Nanobody substitutions against a gammaproteobacterial antibiotic biosynthesis monooxygenase

This site on an antibiotic biosynthesis monooxygenase from Gammaproteobacteria poses a mixed chemical problem. Its helices and loops place small nonpolar side chains beside acidic and amide groups, so a binder has to cover a shallow greasy surface while accommodating polar neighbours. All structures here are computed, and changes in binding are judged by a prediction model's score for the interface, with no laboratory measurement.

Target sequence: MIYVTAELQIKPEVDLIQAKQQIQTFCSDMESEVGCVQATATYDVEDERRVILWERYQDQAAIEAHFAMPHTQAFIALGLTELVKATNSRF

Starting nanobody sequence: EVQLVESGGGLVQAGESLRLSCAASGSSVADLNAGWYRQPPGKQREGVAAILTTGTLVYAESVKGRFAISKANAKNTVYLQMNSLRPEDTAVYYCKVWDGTTDYWGQGTQVTVSS

Folding the sequences together gives this model.
Amino acid sequence: MIYVTAELQIKPEVDLIQAKQQIQTFCSDMESEVGCVQATATYDVEDERRVILWERYQDQAAIEAHFAMPHTQAFIALGLTELVKATNSRF
Amino acid sequence: EVQLVESGGGLVQAGESLRLSCAASGSSVADLNAGWYRQPPGKQREGVAAILTTGTLVYAESVKGRFAISKANAKNTVYLQMNSLRPEDTAVYYCKVWDGTTDYWGQGTQVTVSS
């Protein structure tokens, strides 16, 4: 099991409600992937434009499959967020 | 445009095996990522197995060791060998292929496993 936290910043010109809806749809799509166990978005209590995605993958191959998915590329292409930091960890 | 035709579903008893086939046309499966997804009764569609163009294999934990995905490039066909079937494997099974920008889905084949 590989645990991932991905910190995203919703761009200032992007509508917050639309961004949250698209992020929620993306998380739902991620949980449909083979080997993606969890994809949960949470928002910083002091700045809702700062997002933490809590992700769990069965293994590295599942992470590779995630980046091969069209919904991942489509989300990136929307340009709603910038990646601040991603951290992969395991027990 | 890629078209996918699934076959091989049916009614079987627990412990038996089935082999699903997904015949592709309109593009070579050698150039596409491929996977099998299933929708159990009353549940959301979930991923079962994938084979990437790199040769990487991914399996849902619930099917590891029982199911095997493969491609036969000469037949332009993707397979799912399902062994040691359980009632909880009952679902409509869908073939999917993708190239990073576009998904193509089959129409699905029913697999029913009786106890």
């Amino acid at each position: 099991m590989i645990y991932v936290t991905a910190e995203l910043q919703i761009k200032p010109e992007v509508d917050l409600i639309q961004a949250k809806q698209q992020i929620q749809t993306f998380c739902s799509d991620m949980e449909s992937e083979v080997g993606c166990v969890q994809a949960t978005a949470t928002y910083d209590v002091e700045d809702e434009r700062r997002v933490i995605l809590w992700e769990r993958y069965q293994d590295q191959a599942a992470i590779e499959a995630h980046f091969a998915m069209p919904h991942t590329q489509a989300f990136i292409a929307l340009g709603l967020t910038e990646l601040v930091k991603a951290t992969n960890s395991r027990f | 445009e890629v078209q996918l035709v699934e076959s091989g579903g049916g009614l079987v008893q627990a412990g038996e095996s089935l082999r699903l086939s997904c015949a592709a046309s309109g593009s070579s499966v050698a150039d596409l990522n491929a996977g099998w997804y299933r929708q159990p009764p009353g549940k959301q569609r979930e991923g079962v197995a994938a084979i990437l163009t790199t040769g990487t294999l991914v399996y849902a934990e619930s099917v590891k060791g029982r199911f095997a995905i493969s491609k036969a490039n000469a037949k332009n066909t993707v397979y799912l060998q399902m062994n040691s079937l359980r009632p909880e494997d009952t679902a409509v099974y869908y073939c999917k292929v993708w190239d990073g920008t576009t998904d193509y889905w089959g129409q699905g084949t029913q697999v029913t496993v009786s106890s």

Numbering runs sequentially along each chain and follows no antibody scheme. Substitutions are always in the binder. Each candidate is made from the running best, initially the starting design, and compared with it.

The first candidate changes W to I at position 98 and T to M at position 102, both in CDR3. W98 lies against target M69 and P70 and hydrogen-bonds to the backbone of A68, while T102 grazes P70. Predicted affinity decreases sharply, and the model cannot place the binder with confidence. Isoleucine lacks the indole's broad face and NH donor, a plausible cause, though the methionine may contribute.

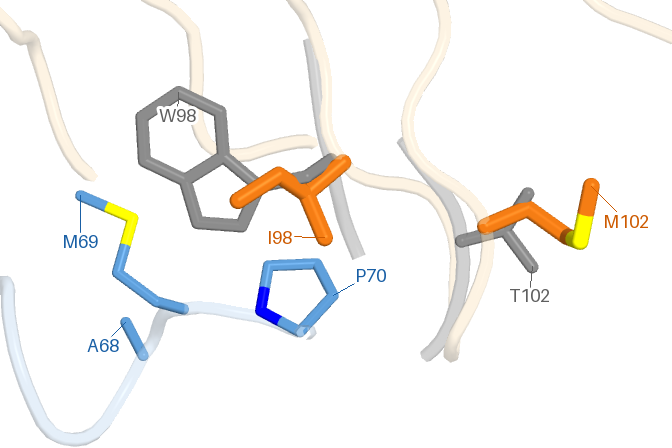
W to I at 98 and T to M at 102, overlaid on the earlier pose near target A68, M69 and P70, with old side chains gray, new ones orange and target residues blue. The close-ups each come from a single predicted structure, whose polar contacts are dashed; the text goes by what most predictions agree on, which may be fewer bonds.

Next come Y to W at position 59 in CDR2 and T to F at position 101 in CDR3. Y59 only brushes target V34 and Q58, and T101 brushes P70. The candidate is far inferior by the score and has no reliable pose. Both side chains grow, but such marginal contacts do not explain the loss.

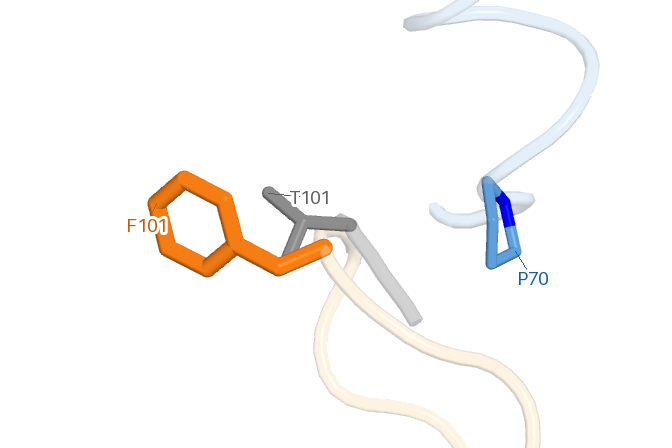
T to F at 101, overlaid on the earlier pose beside target P70.

Another candidate pairs T to S at position 54 in CDR2 with G to L at position 100 in CDR3. T54 has little contact with target E64, and G100 skims A68, P70 and Q73. Predicted affinity increases greatly, making this the running best. S54 now hydrogen-bonds to target E64, and L100 rests against A68 and Q73. The unbranched serine may aim its hydroxyl more freely, and leucine adds nonpolar surface, but this comparison cannot divide the credit.

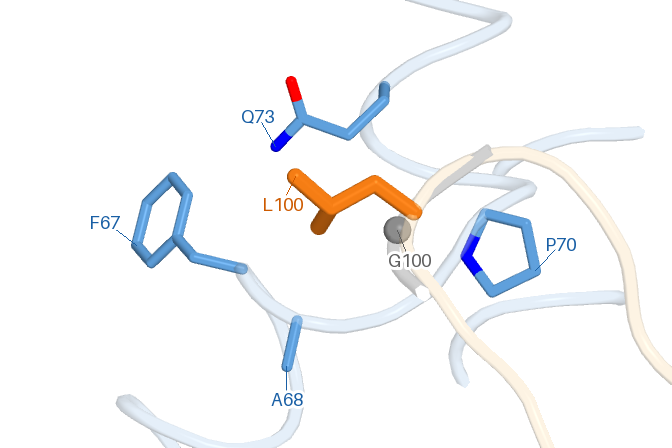
G to L at 100, with target F67, A68, P70 and Q73.

S to N at position 54 is then combined with Y to F at position 59. S54 bonds to target E64, and Y59 sits at the fringe of V34 and Q58. By the score, the result is far inferior. N54 hardly reaches E64, while F59 keeps the same faint contacts as tyrosine. The lost hydrogen bond is the likelier cause, although the missing tyrosine hydroxyl could also matter.

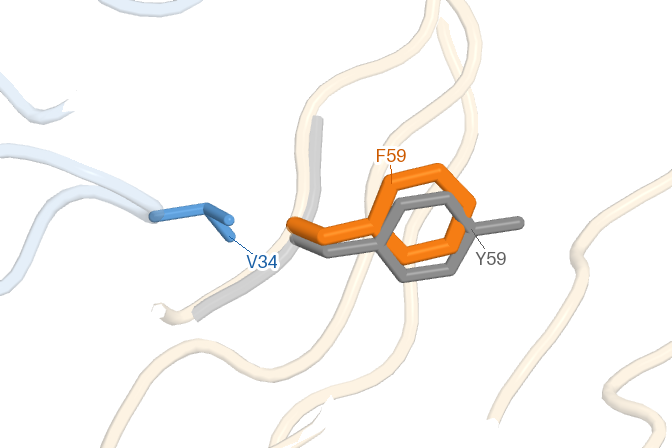
Y to F at 59, beside target V34.

The following candidate has L to G at position 100 and D to E at position 103. L100 covers target A68 and Q73, and D103 by now only grazes P70. Predicted affinity is essentially unchanged, and the running best stays. G100 skims P70 and Q73, and E103 remains peripheral. This suggests that S54 supplies much of the earlier gain, unless E103 is compensating for the missing leucine.

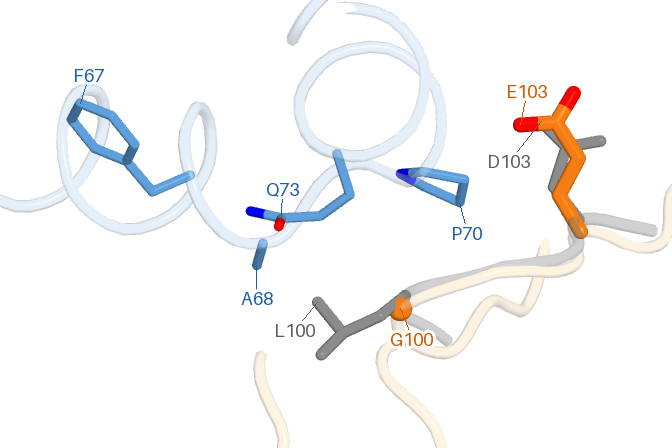
L to G at 100 and D to E at 103, with target F67, A68, P70 and Q73.

S to N at position 54 returns, with V to D at position 58 in CDR2. S54 donates its bond to target E64, and V58 nestles against V34, A61 and A62. There is a large decrease in predicted affinity, with no trustworthy pose. Aspartate would put a charge on a nonpolar patch near target D59, probably compounding any cost of replacing the serine.

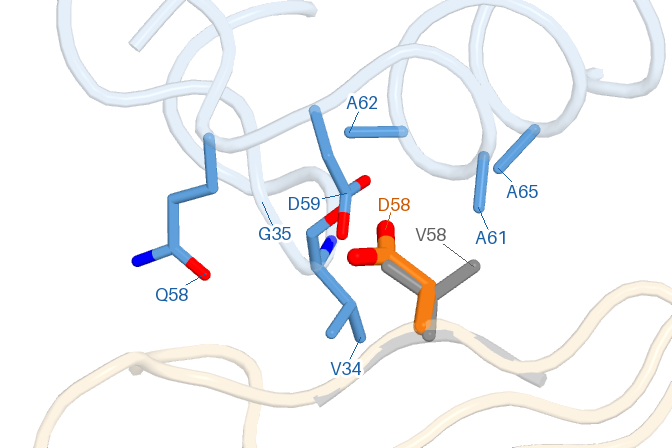
V to D at 58, overlaid on the earlier pose among target V34, D59, A61 and A62.

Two CDR2 leucines change together, L to F at position 52 and L to F at position 57. L52 lies against target E64 and A65, whereas L57 scarcely meets A61. This pair is far inferior by the score, and its placement is uncertain. A rigid ring may fit poorly where L52 meets the helix, but neither substitution is tested alone.

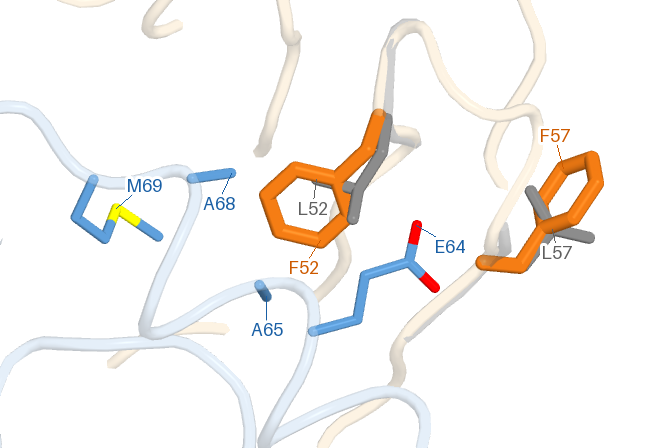
L to F at 52 and 57, overlaid on the earlier pose near target E64, A65, A68 and M69.

V to P at position 58 comes with T to I at position 102. V58 contacts target V34, A61 and A62, and T102 is at the edge of P70. Predicted affinity decreases steeply. P58 keeps V34 and A61 but trades A62 for A65, I102 stays marginal, and binder E61 gains contact with target Q58. Since packing largely survives, proline's constrained backbone and missing NH may be the problem.

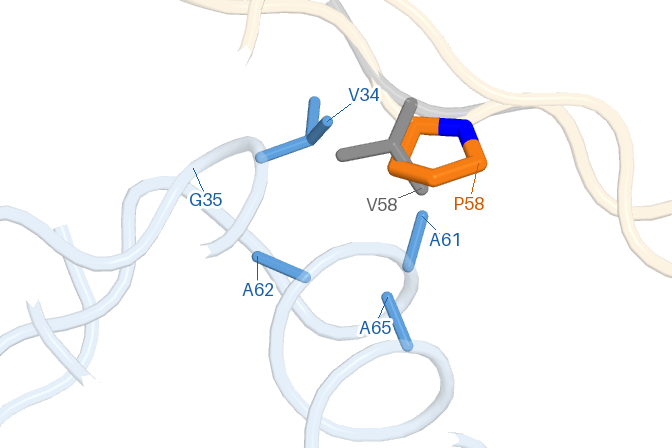
V to P at 58, with target V34, A61, A62 and A65.

The next substitutions are T to H at position 56 in CDR2 and W to Y at position 98. T56 touches target A61 and E64 and hydrogen-bonds to the latter, while W98 bonds to the A68 backbone and covers M69 and P70. The score puts this candidate far below the running best, and no dependable pose emerges. Both replacements can donate hydrogen bonds, but probably not with the original geometry.

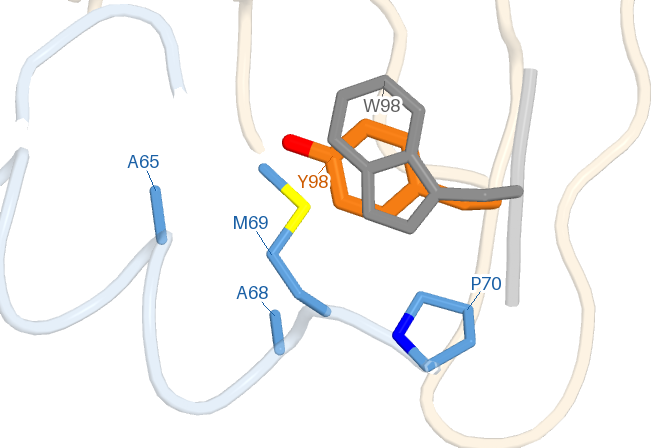
W to Y at 98, with target A65, A68, M69 and P70.

V to M at position 58 is tried with L to S at position 100. V58 sits on target V34, A61 and A62, and L100 on A68 and Q73. Predicted affinity decreases markedly, and the binder's position is unresolved. Because glycine is tolerated at 100 in an earlier candidate, suspicion falls mainly on methionine, which may be too long for the valine's space.

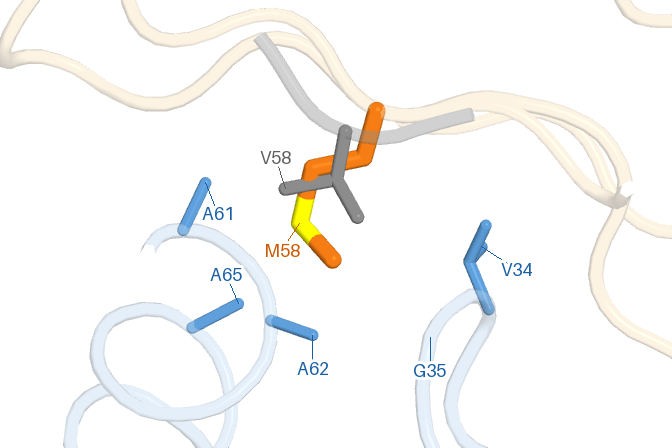
V to M at 58, with target V34, A61, A62 and A65.

L to N at position 52 then accompanies the same V to M at position 58. L52 contacts target E64 and A65, and V58 the patch around V34. Far inferior by the score, this candidate also lacks a credible pose. The shared methionine is again suspect, and a polar asparagine may be a poor replacement for leucine's packing.

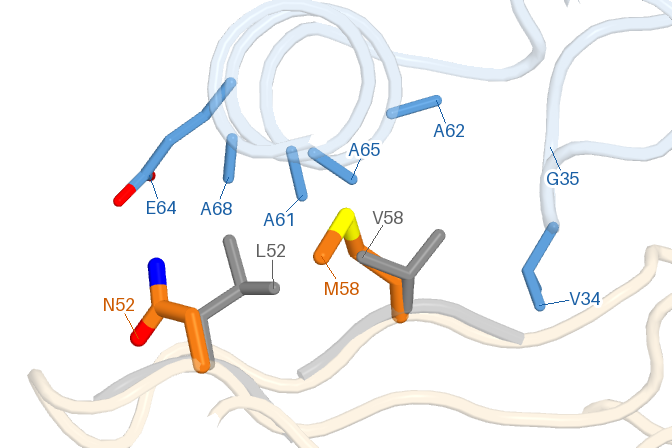
V to M at 58 and L to N at 52, overlaid on the earlier pose near target V34, A61, A62, E64 and A65.

Another candidate makes S to E at position 54 and L to E at position 100. S54 is bonded to target E64, and L100 leans on A68 and Q73. Predicted affinity decreases. Binder E54 brings a negative charge close to target E64, and E100 only skims P70 and Q73. Repulsion in place of a hydrogen bond is a likely reason, perhaps along with the lost packing.

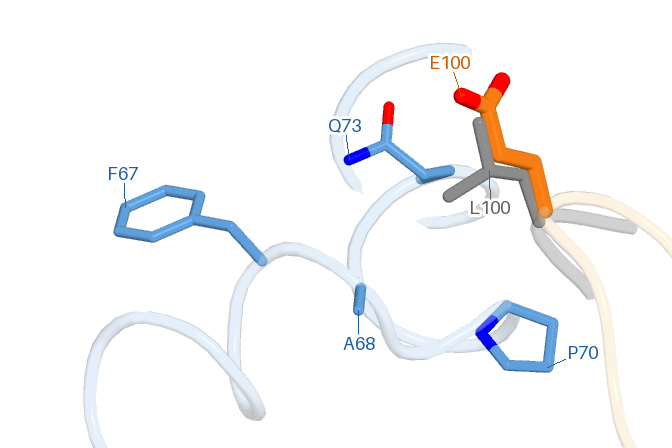
L to E at 100, with target F67, A68, P70 and Q73.

Y to H at position 59 is paired with D to E at position 103. Y59 makes glancing contact with target V34 and Q58, as D103 does with P70. The candidate is superior by the score and becomes the running best. H59 makes a backbone hydrogen bond with target Q58, binder E61 settles against that same residue, and E103 stays peripheral. The smaller ring may let this edge sit closer, though a contribution from E103 cannot be excluded.

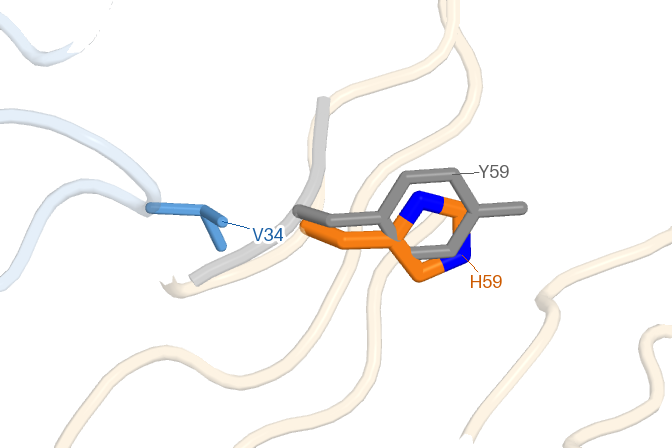
Y to H at 59, beside target V34.

Next are L to H at position 52 and D to I at position 99 in CDR3. L52 rests on target E64 and A65, while D99 is barely within reach of A68 and P70. A large decrease in predicted affinity follows, and the pose is unreliable. Histidine may fit the leucine's place badly, or removing the aspartate may alter the CDR3 loop.

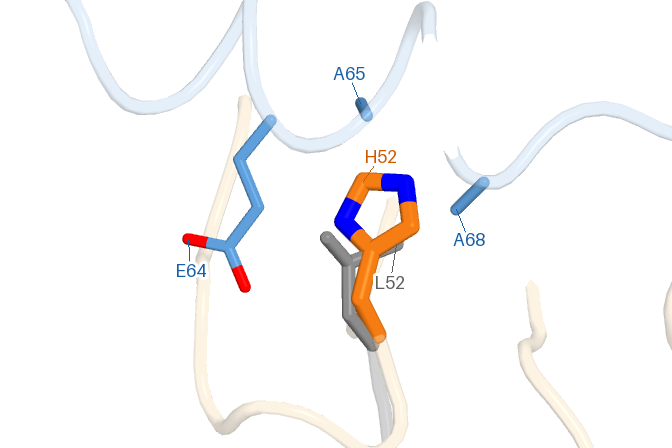
L to H at 52, overlaid on the earlier pose near target E64, A65 and A68.

L to G at position 100 reappears, with T to Y at position 102. L100 lies on target A68 and Q73, and T102 grazes P70. By the score this is inferior. G100 gives up the packing, and Y102 still only grazes P70. The earlier tolerance of glycine points toward the tyrosine, although its contacts offer no explanation.

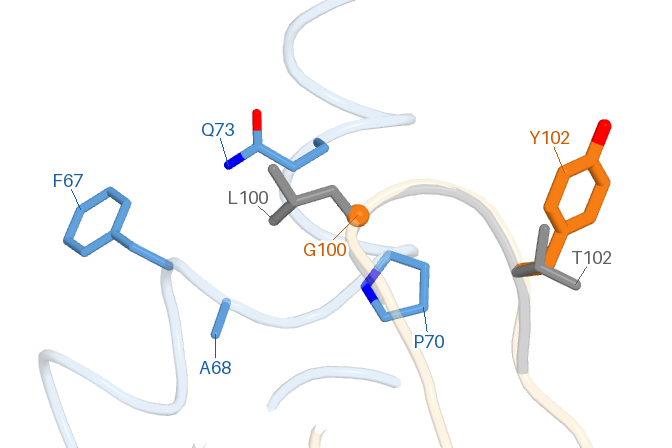
L to G at 100 and T to Y at 102, with target F67, A68, P70 and Q73.

T to L at position 56 is combined with L to T at position 100. T56 contacts target A61 and bonds to E64, and L100 covers A68 and Q73. Predicted affinity decreases greatly. L56 still touches A61 and E64 but cannot hydrogen-bond through its side chain, and T100 holds only Q73. S54 also loses its bond to E64, L52 shifts from E64 to A68, and binder E61 leaves target Q58. Removing the hydroxyl at 56 plausibly unseats CDR2, though T100 may contribute.

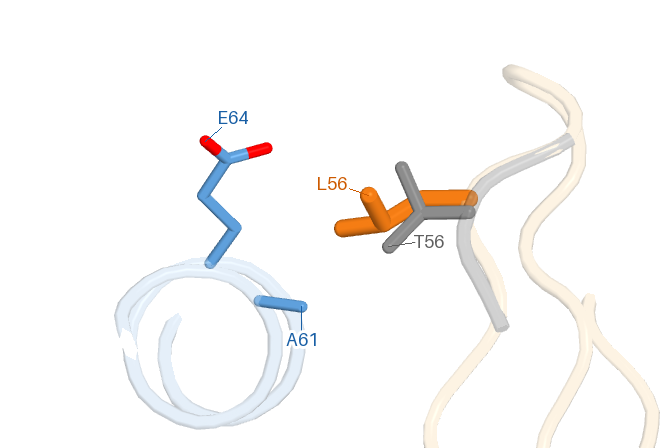
T to L at 56, with target A61 and E64.

The best design overall carries T to S at position 54, Y to H at position 59, G to L at position 100 and D to E at position 103. It is far superior to the start by the score, and its interface is confidently modelled.

Final sequence: EVQLVESGGGLVQAGESLRLSCAASGSSVADLNAGWYRQPPGKQREGVAAILTSGTLVHAESVKGRFAISKANAKNTVYLQMNSLRPEDTAVYYCKVWDLTTEYWGQGTQVTVSS

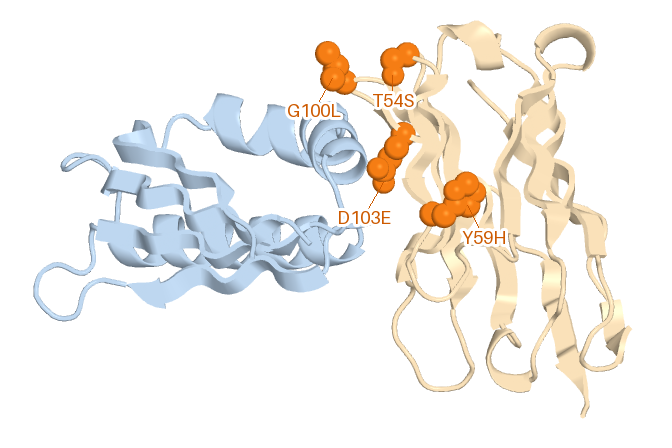
The final complex, with the target pale blue, the binder pale orange and side chains that differ from the start as orange spheres.

The predictions favor small hydroxyl donors facing target E64, with serine at binder position 54 and threonine at 56. They favor aliphatic side chains of the existing size on the nonpolar surface: leucine at 52 against target E64 and A65, and valine at 58 against V34, A61 and A62. Binder Y37 and A50 also cover V34. Tryptophan at 98 supplies a broad face for target M69 and P70 and a bond to the A68 backbone. At the edges, binder H59 and E61 engage target Q58, and binder K64 forms a salt bridge with target D59. Leucine at 100 adds packing but appears less essential, and glutamate at 103 has no clear role.

The things to avoid are a negative charge beside target E64, loss of either hydroxyl, replacement of binder L52, V58 or W98, and extra bulk at 101 or 102. Because substitutions are tested in pairs, these position-by-position preferences remain inferences from the predictions.